The target is a MarR family transcriptional regulator from Rhodospirillales.

Target sequence: MADVKGGPNPLFLREEELRQAMELLFFAYRDFTGEPDQILADYGFGRAHHRVIYFVGRNPGITVSELLAILRITKQSLSRVLSQLVADGFITQRPGLRDRRQRLLDLTDKGRELENKLTEQQRVRIARAYRSAGAEAVEGFRTVLINIIDAADRGRFDRPELAGRPAAAKTPPTKTAGRR

Starting minibinder sequence: SENEATAENFTQILAGYVEMMKEILQEIRDILESGDDSPEARQELRELIEEYNDAKDEYADYAEAFVKFLKRIAQ

All structures and outcomes here are model predictions, untested by experiment.

Problem. Binder Glu23, in helix 1, forms a salt bridge with the target's Arg101. If you tried Glu23 to Tyr, what outcome would you anticipate?

Solution. A predicted decline, so the starting design remains the current lead. Tyrosine packs against that arginine but cannot pair with its charge, which probably explains the loss.

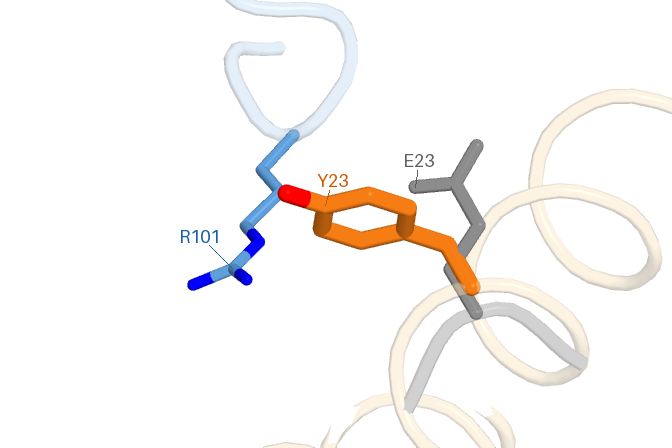
Glu23 to Tyr beside target Arg101, with the old side chain gray, the new one orange and target residues blue. The close-ups each come from a single predicted structure, whose polar contacts are dashed; the text follows the consensus of the predictions, so the two can differ.

Problem. Binder Asp61, in helix 2, hydrogen bonds to and rests against the target's Ser79. What does Asp61 to Lys do to predicted affinity?

Solution. It leaves it about the same, and aspartate stays. Lysine lies against target Ser79 and Arg80, while binder Glu58 picks up a hydrogen bond to the serine, perhaps compensating for the one lost.

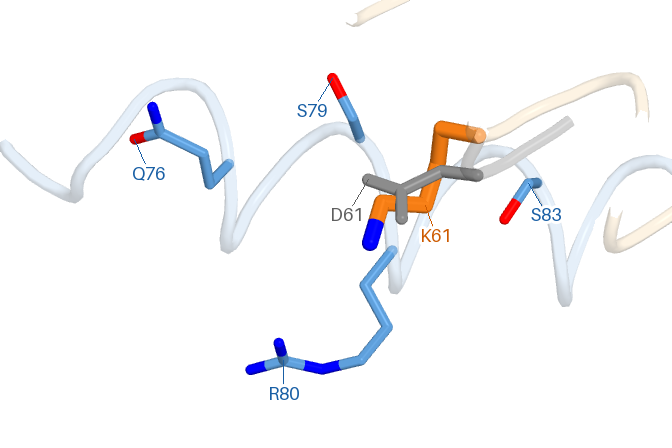
Asp61 to Lys near target Ser79 and Arg80.

Problem. Binder Phe10 packs against the target's Val86 and Ala87, Asp61 bonds to its Ser79, and Phe69 touches its Ala87. Consider Phe10 to Asn, Asp61 to Glu and Phe69 to Ile together. Do they raise, lower or preserve predicted binding?

Solution. They lower it, and none is kept. Asn10 touches target Val86 and bonds to its backbone, Glu61 trades Ser79 for Arg80, and Ile69 still meets Ala87. Binder Arg72 loses its hydrogen bond to the Ala87 backbone. Poorer coverage of this nonpolar patch may be responsible, but no single substitution can be blamed.

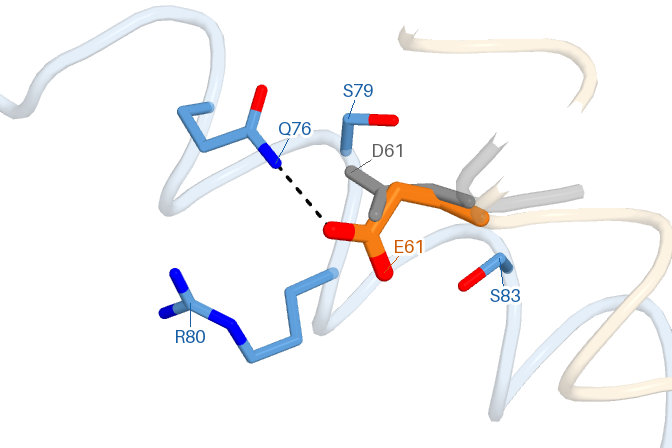
Asp61 to Glu near target Ser79 and Arg80.

Problem. Binder Tyr62, in helix 2, packs against the target's Leu82 and Ser83 and hydrogen bonds to its Gln93. Is the Tyr62 to Val variant predicted to improve on the current lead?

Solution. No, it is a large step backward, and tyrosine stays. The binder cannot be placed reliably on the target, so there are no new contacts to interpret. Valine branches right beside the backbone, which may suit this helical site poorly.

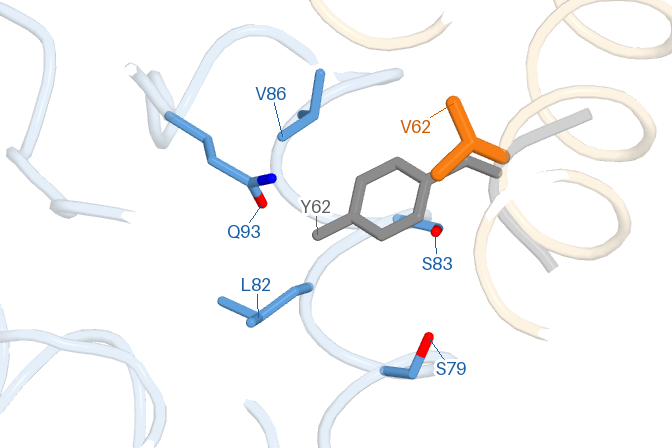
Tyr62 to Val near target Leu82, Ser83 and Gln93.

Problem. Binder Phe10 covers the target's Val86 and Ala87, Met20 leans on its Arg101, and Tyr62 meets its Leu82, Ser83 and Gln93. If you tried Phe10 to Val, Met20 to Gln and Tyr62 to Asn, what would you anticipate?

Solution. Essentially no predicted change, so the current lead stands. Val10 keeps both partners, Gln20 has no lasting contact, and Asn62 touches only target Ser83. The thinner contacts do not explain the tie, but it suggests that size alone was not valine's problem at position 62.

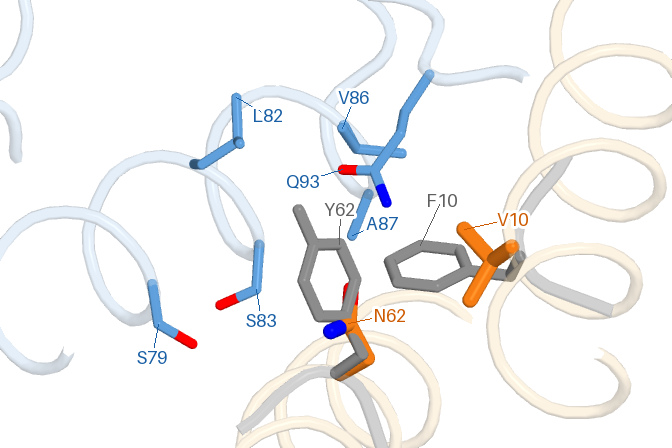
Tyr62 to Asn and Phe10 to Val near target Ser83, Val86 and Ala87.

Problem. Binder Tyr62 lies against the target's Leu82 and Ser83 and bonds to its Gln93. What does Tyr62 to Phe do to predicted affinity?

Solution. It raises it, and this variant becomes the current lead. The ring keeps its packing and adds target Val86. Binder Tyr17 switches its hydrogen bond from target Arg103 to Gln93. Removing the hydroxyl probably lets the ring settle against nonpolar surface while the glutamine finds another partner.

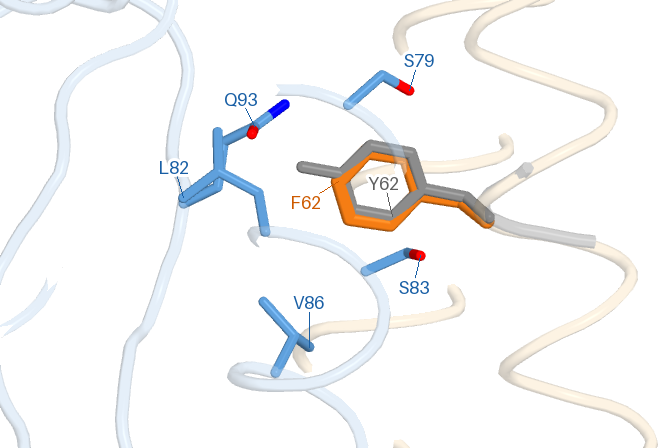
Tyr62 to Phe near target Leu82, Ser83, Val86 and Gln93.

Problem. Consider binder Asp61 to Asn, where the aspartate touches and bonds to the target's Ser79. Does it raise, lower or preserve predicted binding?

Solution. It preserves it, and is not adopted. Asparagine keeps the serine contacts and adds a hydrogen bond to target Gln76. The extra bond may gain little because water can satisfy the same groups.

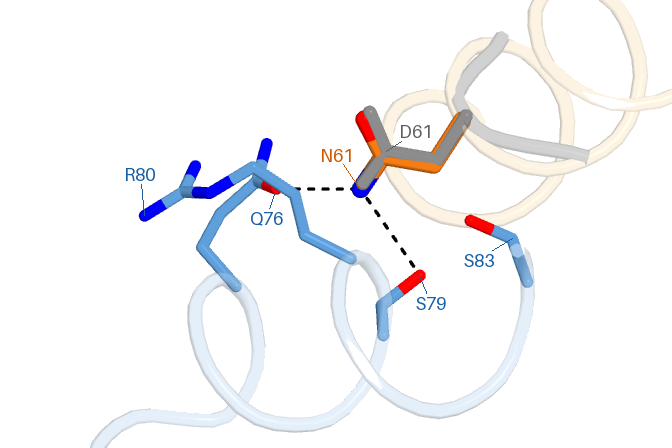
Asp61 to Asn near target Gln76 and Ser79.

Problem. Binder Thr6, early in helix 1, rests on the target's Ala87. Is the Thr6 to Ile variant predicted to improve on the current lead?

Solution. Yes, and it takes over as the current lead. Isoleucine retains target Ala87 and reaches Gly89 in the adjoining loop. These small residues offer little for a hydroxyl to do, so a larger, nonpolar side chain probably covers them better.

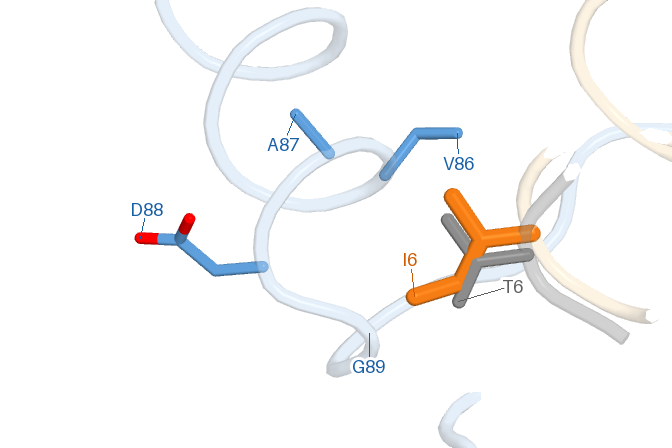
Thr6 to Ile near target Ala87 and Gly89.

Problem. Binder Glu51 and Glu58 form salt bridges with the target's Arg101 and Arg103, respectively, and Phe62 packs against its Leu82, Ser83 and Val86. If you tried Glu51 to Val, Glu58 to Gln and Phe62 to Met, what would you anticipate?

Solution. A steep predicted decline, and all three are dropped. Val51 and Gln58 only graze their former partners, and Met62 loses target Val86. Removing two charge pairs while weakening the packing is a plausible cause, though the shares cannot be separated.

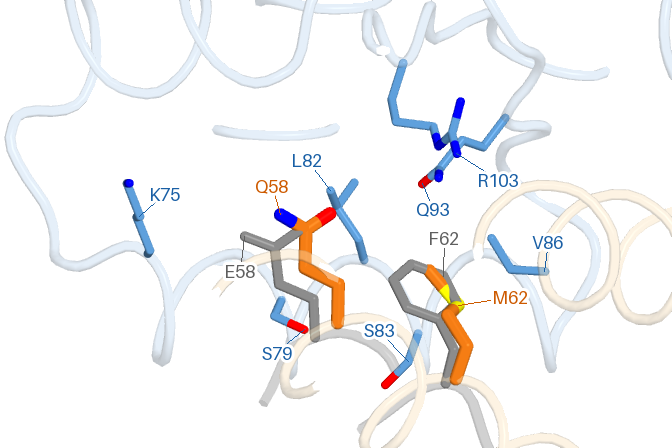
Phe62 to Met and Glu58 to Gln near target Leu82, Ser83, Val86 and Arg103.

Problem. Binder Ala74, near the end of helix 2, makes no consistent contact with the target. What does Ala74 to Ser do to predicted affinity?

Solution. It leaves it essentially alone, and alanine stays. Serine makes no contact either, so its hydroxyl presumably has nothing to contribute.

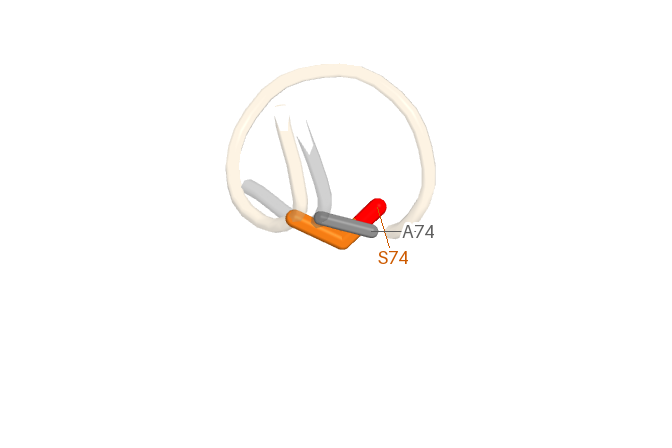
Ala74 to Ser, with no target residue close enough to draw.

Problem. Consider binder Met21 to Gln, at a helix 1 position with no regular target partner. Does it raise, lower or preserve predicted binding?

Solution. It preserves it, and the current lead is unchanged. Glutamine also stays clear of the target, and its similar length and comfort in helices probably make it an easy replacement.

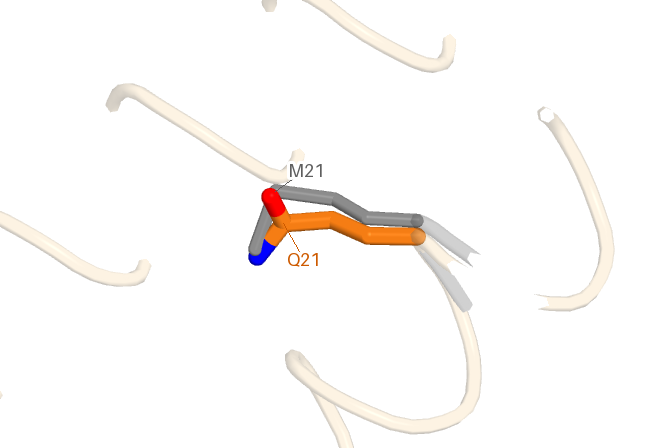
Met21 to Gln, with no target residue near enough to show.

Problem. Binder Pro39, at the start of helix 2, lies away from the target. Is the Pro39 to Asp variant predicted to improve on the current lead?

Solution. No, it is roughly equal, so proline remains. Aspartate gains no partner, and both residues generally suit the first turn of a helix.

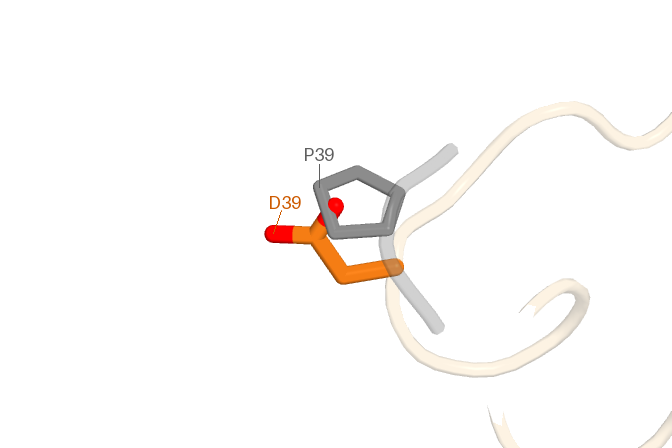
Pro39 to Asp, with no target residue within drawing range.

Problem. Binder Ala65, in helix 2, sits against the target's Ser83. If you tried Ala65 to Val, what would you anticipate?

Solution. A predicted decline, so alanine is retained. Valine touches the same serine and gains nothing else. Its branched side chain may crowd a close approach between helices, and it favors helical structure less than alanine does.

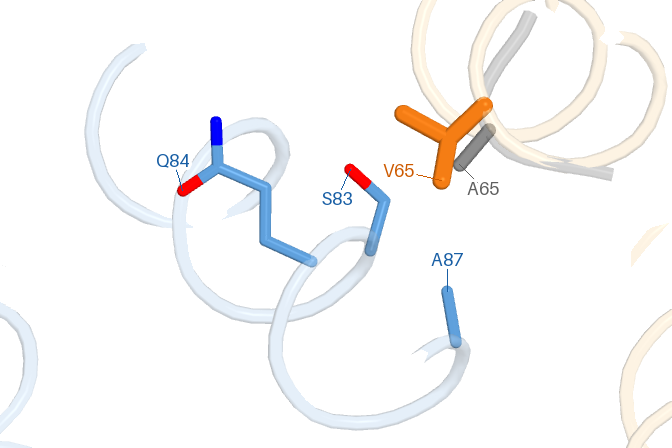
Ala65 to Val near target Ser83, Gln84 and Ala87.

Problem. Binder Phe69, late in helix 2, only brushes the target's Ala87 in the current lead. What does Phe69 to Asn do to predicted affinity?

Solution. It reduces it, and phenylalanine stays. Asparagine bonds to the backbone of target Ala87, but binder Arg72 loses its own bond there, and binder Asp54 stops packing against target Lys75. The new bond seems merely to replace an old one, and the ring may have helped support the binder's helices.

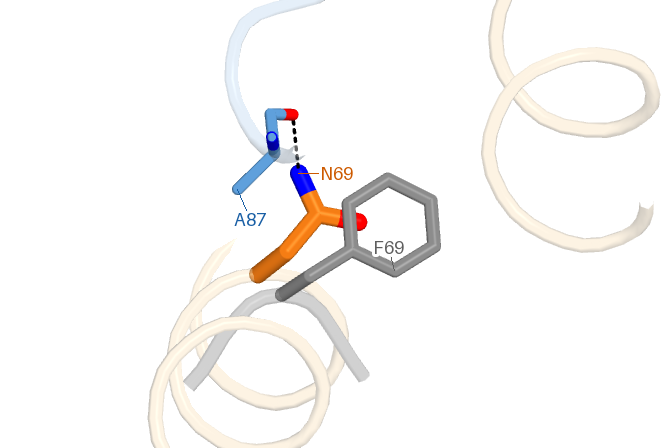
Phe69 to Asn beside target Ala87.

Problem. In helix 1, binder Phe10 packs against the target's Val86 and Ala87, while Gly16 and Val18 have no stable contacts. Consider Phe10 to Leu, Gly16 to Asp and Val18 to Pro together. Do they raise, lower or preserve predicted binding?

Solution. They raise it, and all three enter the current lead. Leu10 keeps both partners, Asp16 grazes target Pro95 and Arg100, and Pro18 touches nothing on the target. Binder Glu2, Glu58 and Phe62 gain packing against target Lys110, Arg103 and Gln93, respectively, while binder Ile13 loses Val86 and Phe62 loses Leu82. The binder may have settled a little differently, but no one substitution can take the credit, and proline usually strains the middle of a helix.

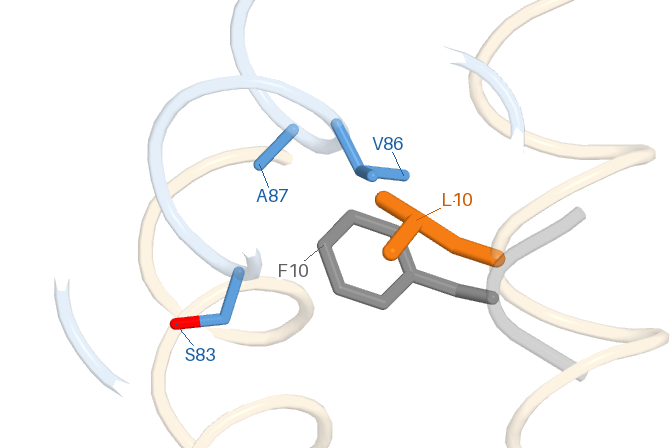
Phe10 to Leu near target Val86 and Ala87.

Problem. Binder Asp61 now bonds to the target's Ser79 and packs against its Ser79 and Arg80. In this setting, is the Asp61 to Asn variant predicted to improve on the current lead?

Solution. No, it is roughly equal, and aspartate remains. Asparagine keeps the hydrogen bond and the Arg80 contact, although binder Glu51 stops packing against target Arg180. The negative charge at position 61 appears dispensable.

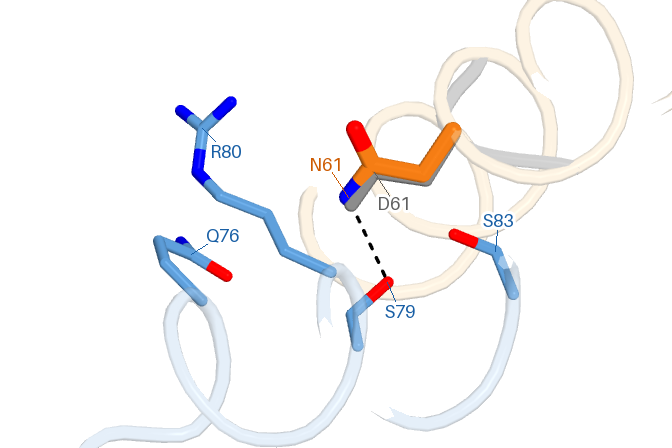
Asp61 to Asn near target Ser79 and Arg80.

Problem. Binder Asn9 touches the target's Thr92 and bonds to the backbone of its Gln93, while Glu27 and Asp54 form salt bridges with its Arg101 and Lys75, respectively. If you tried Asn9 to Val, Glu27 to Arg and Asp54 to Glu, what would you anticipate?

Solution. A large predicted decline, and none is carried forward. Val9 only skims the target and has no side-chain group to bond with the strand. Arg27 loses contact, binder Met20 leaves target Arg101, and binder Tyr17 shifts its hydrogen bond from Gln93 back to Arg103. Glu54 keeps its salt bridge, so the lost backbone bond and the positive charge near Arg101 are the likelier causes, though neither is isolated.

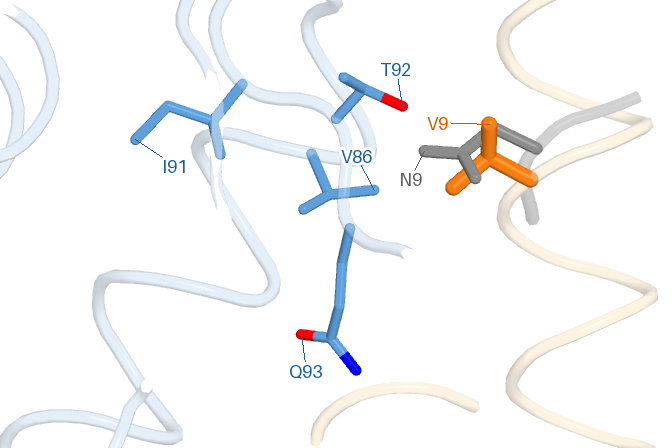
Asn9 to Val near target Val86, Thr92 and Gln93.

Problem. Binder Asp61 bonds to the target's Ser79 and lies against its Ser79 and Arg80. What does Asp61 to Thr do to predicted affinity?

Solution. It leaves it about the same, and the current lead stands. Threonine keeps the hydrogen bond but gives up the packing, which suggests that the packing contributes little.

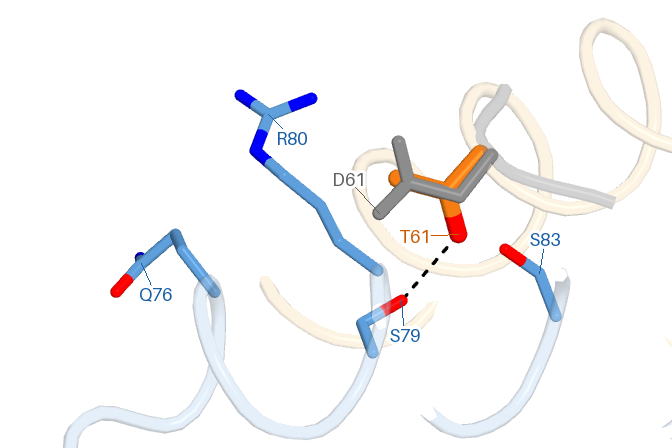
Asp61 to Thr near target Ser79 and Arg80.

The best design overall carries Thr6 to Ile, Phe10 to Leu, Gly16 to Asp, Val18 to Pro and Tyr62 to Phe. It is predicted to bind far better than the starting design, with a confidently modelled interface.

Final sequence: SENEAIAENLTQILADYPEMMKEILQEIRDILESGDDSPEARQELRELIEEYNDAKDEYADFAEAFVKFLKRIAQ

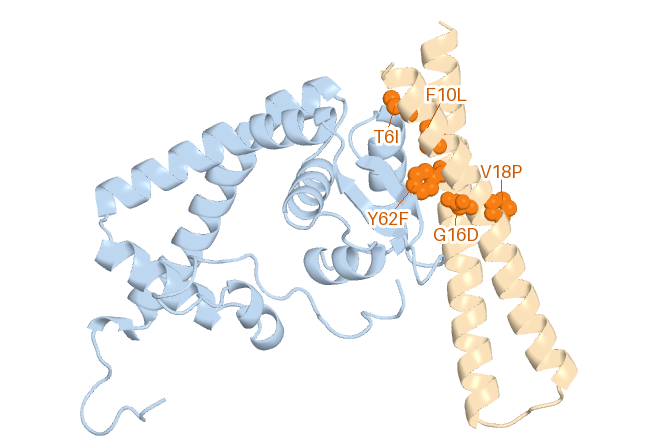
The final complex, with the target pale blue, the binder pale orange and the side chains that differ from the start as orange spheres.

The predictions favor nonpolar coverage of the target's surface around Ser83, Val86, Ala87 and Gly89. Binder Ile6 and Phe62 have the clearest support, since each helps as a lone substitution. Leu10 covers the same patch, though its own benefit is unresolved. Position 65 does better with small alanine, and position 69 with phenylalanine.

Around that patch, the predictions favor polar partners and acids facing the target's positive charges. Binder Asn9 and Tyr17 bond to target Gln93, and binder Arg72 engages the Ala87 backbone and Asp88. Binder Glu27 and Glu51 pair with target Arg101, Glu58 with Arg103, Glu50 and Asp54 with Lys75, and Glu2 with Lys110, although these pairs are not individually tested. Binder position 61 accepts several polar side chains, and the substitutions at 21, 39 and 74 make little difference.

The predictions argue against valine at binder position 62 or 65, asparagine at 69 and tyrosine at 23. They also discourage combinations that remove or reverse the acids facing the target's arginines, and a new hydrogen bond alone is no assurance of a predicted gain.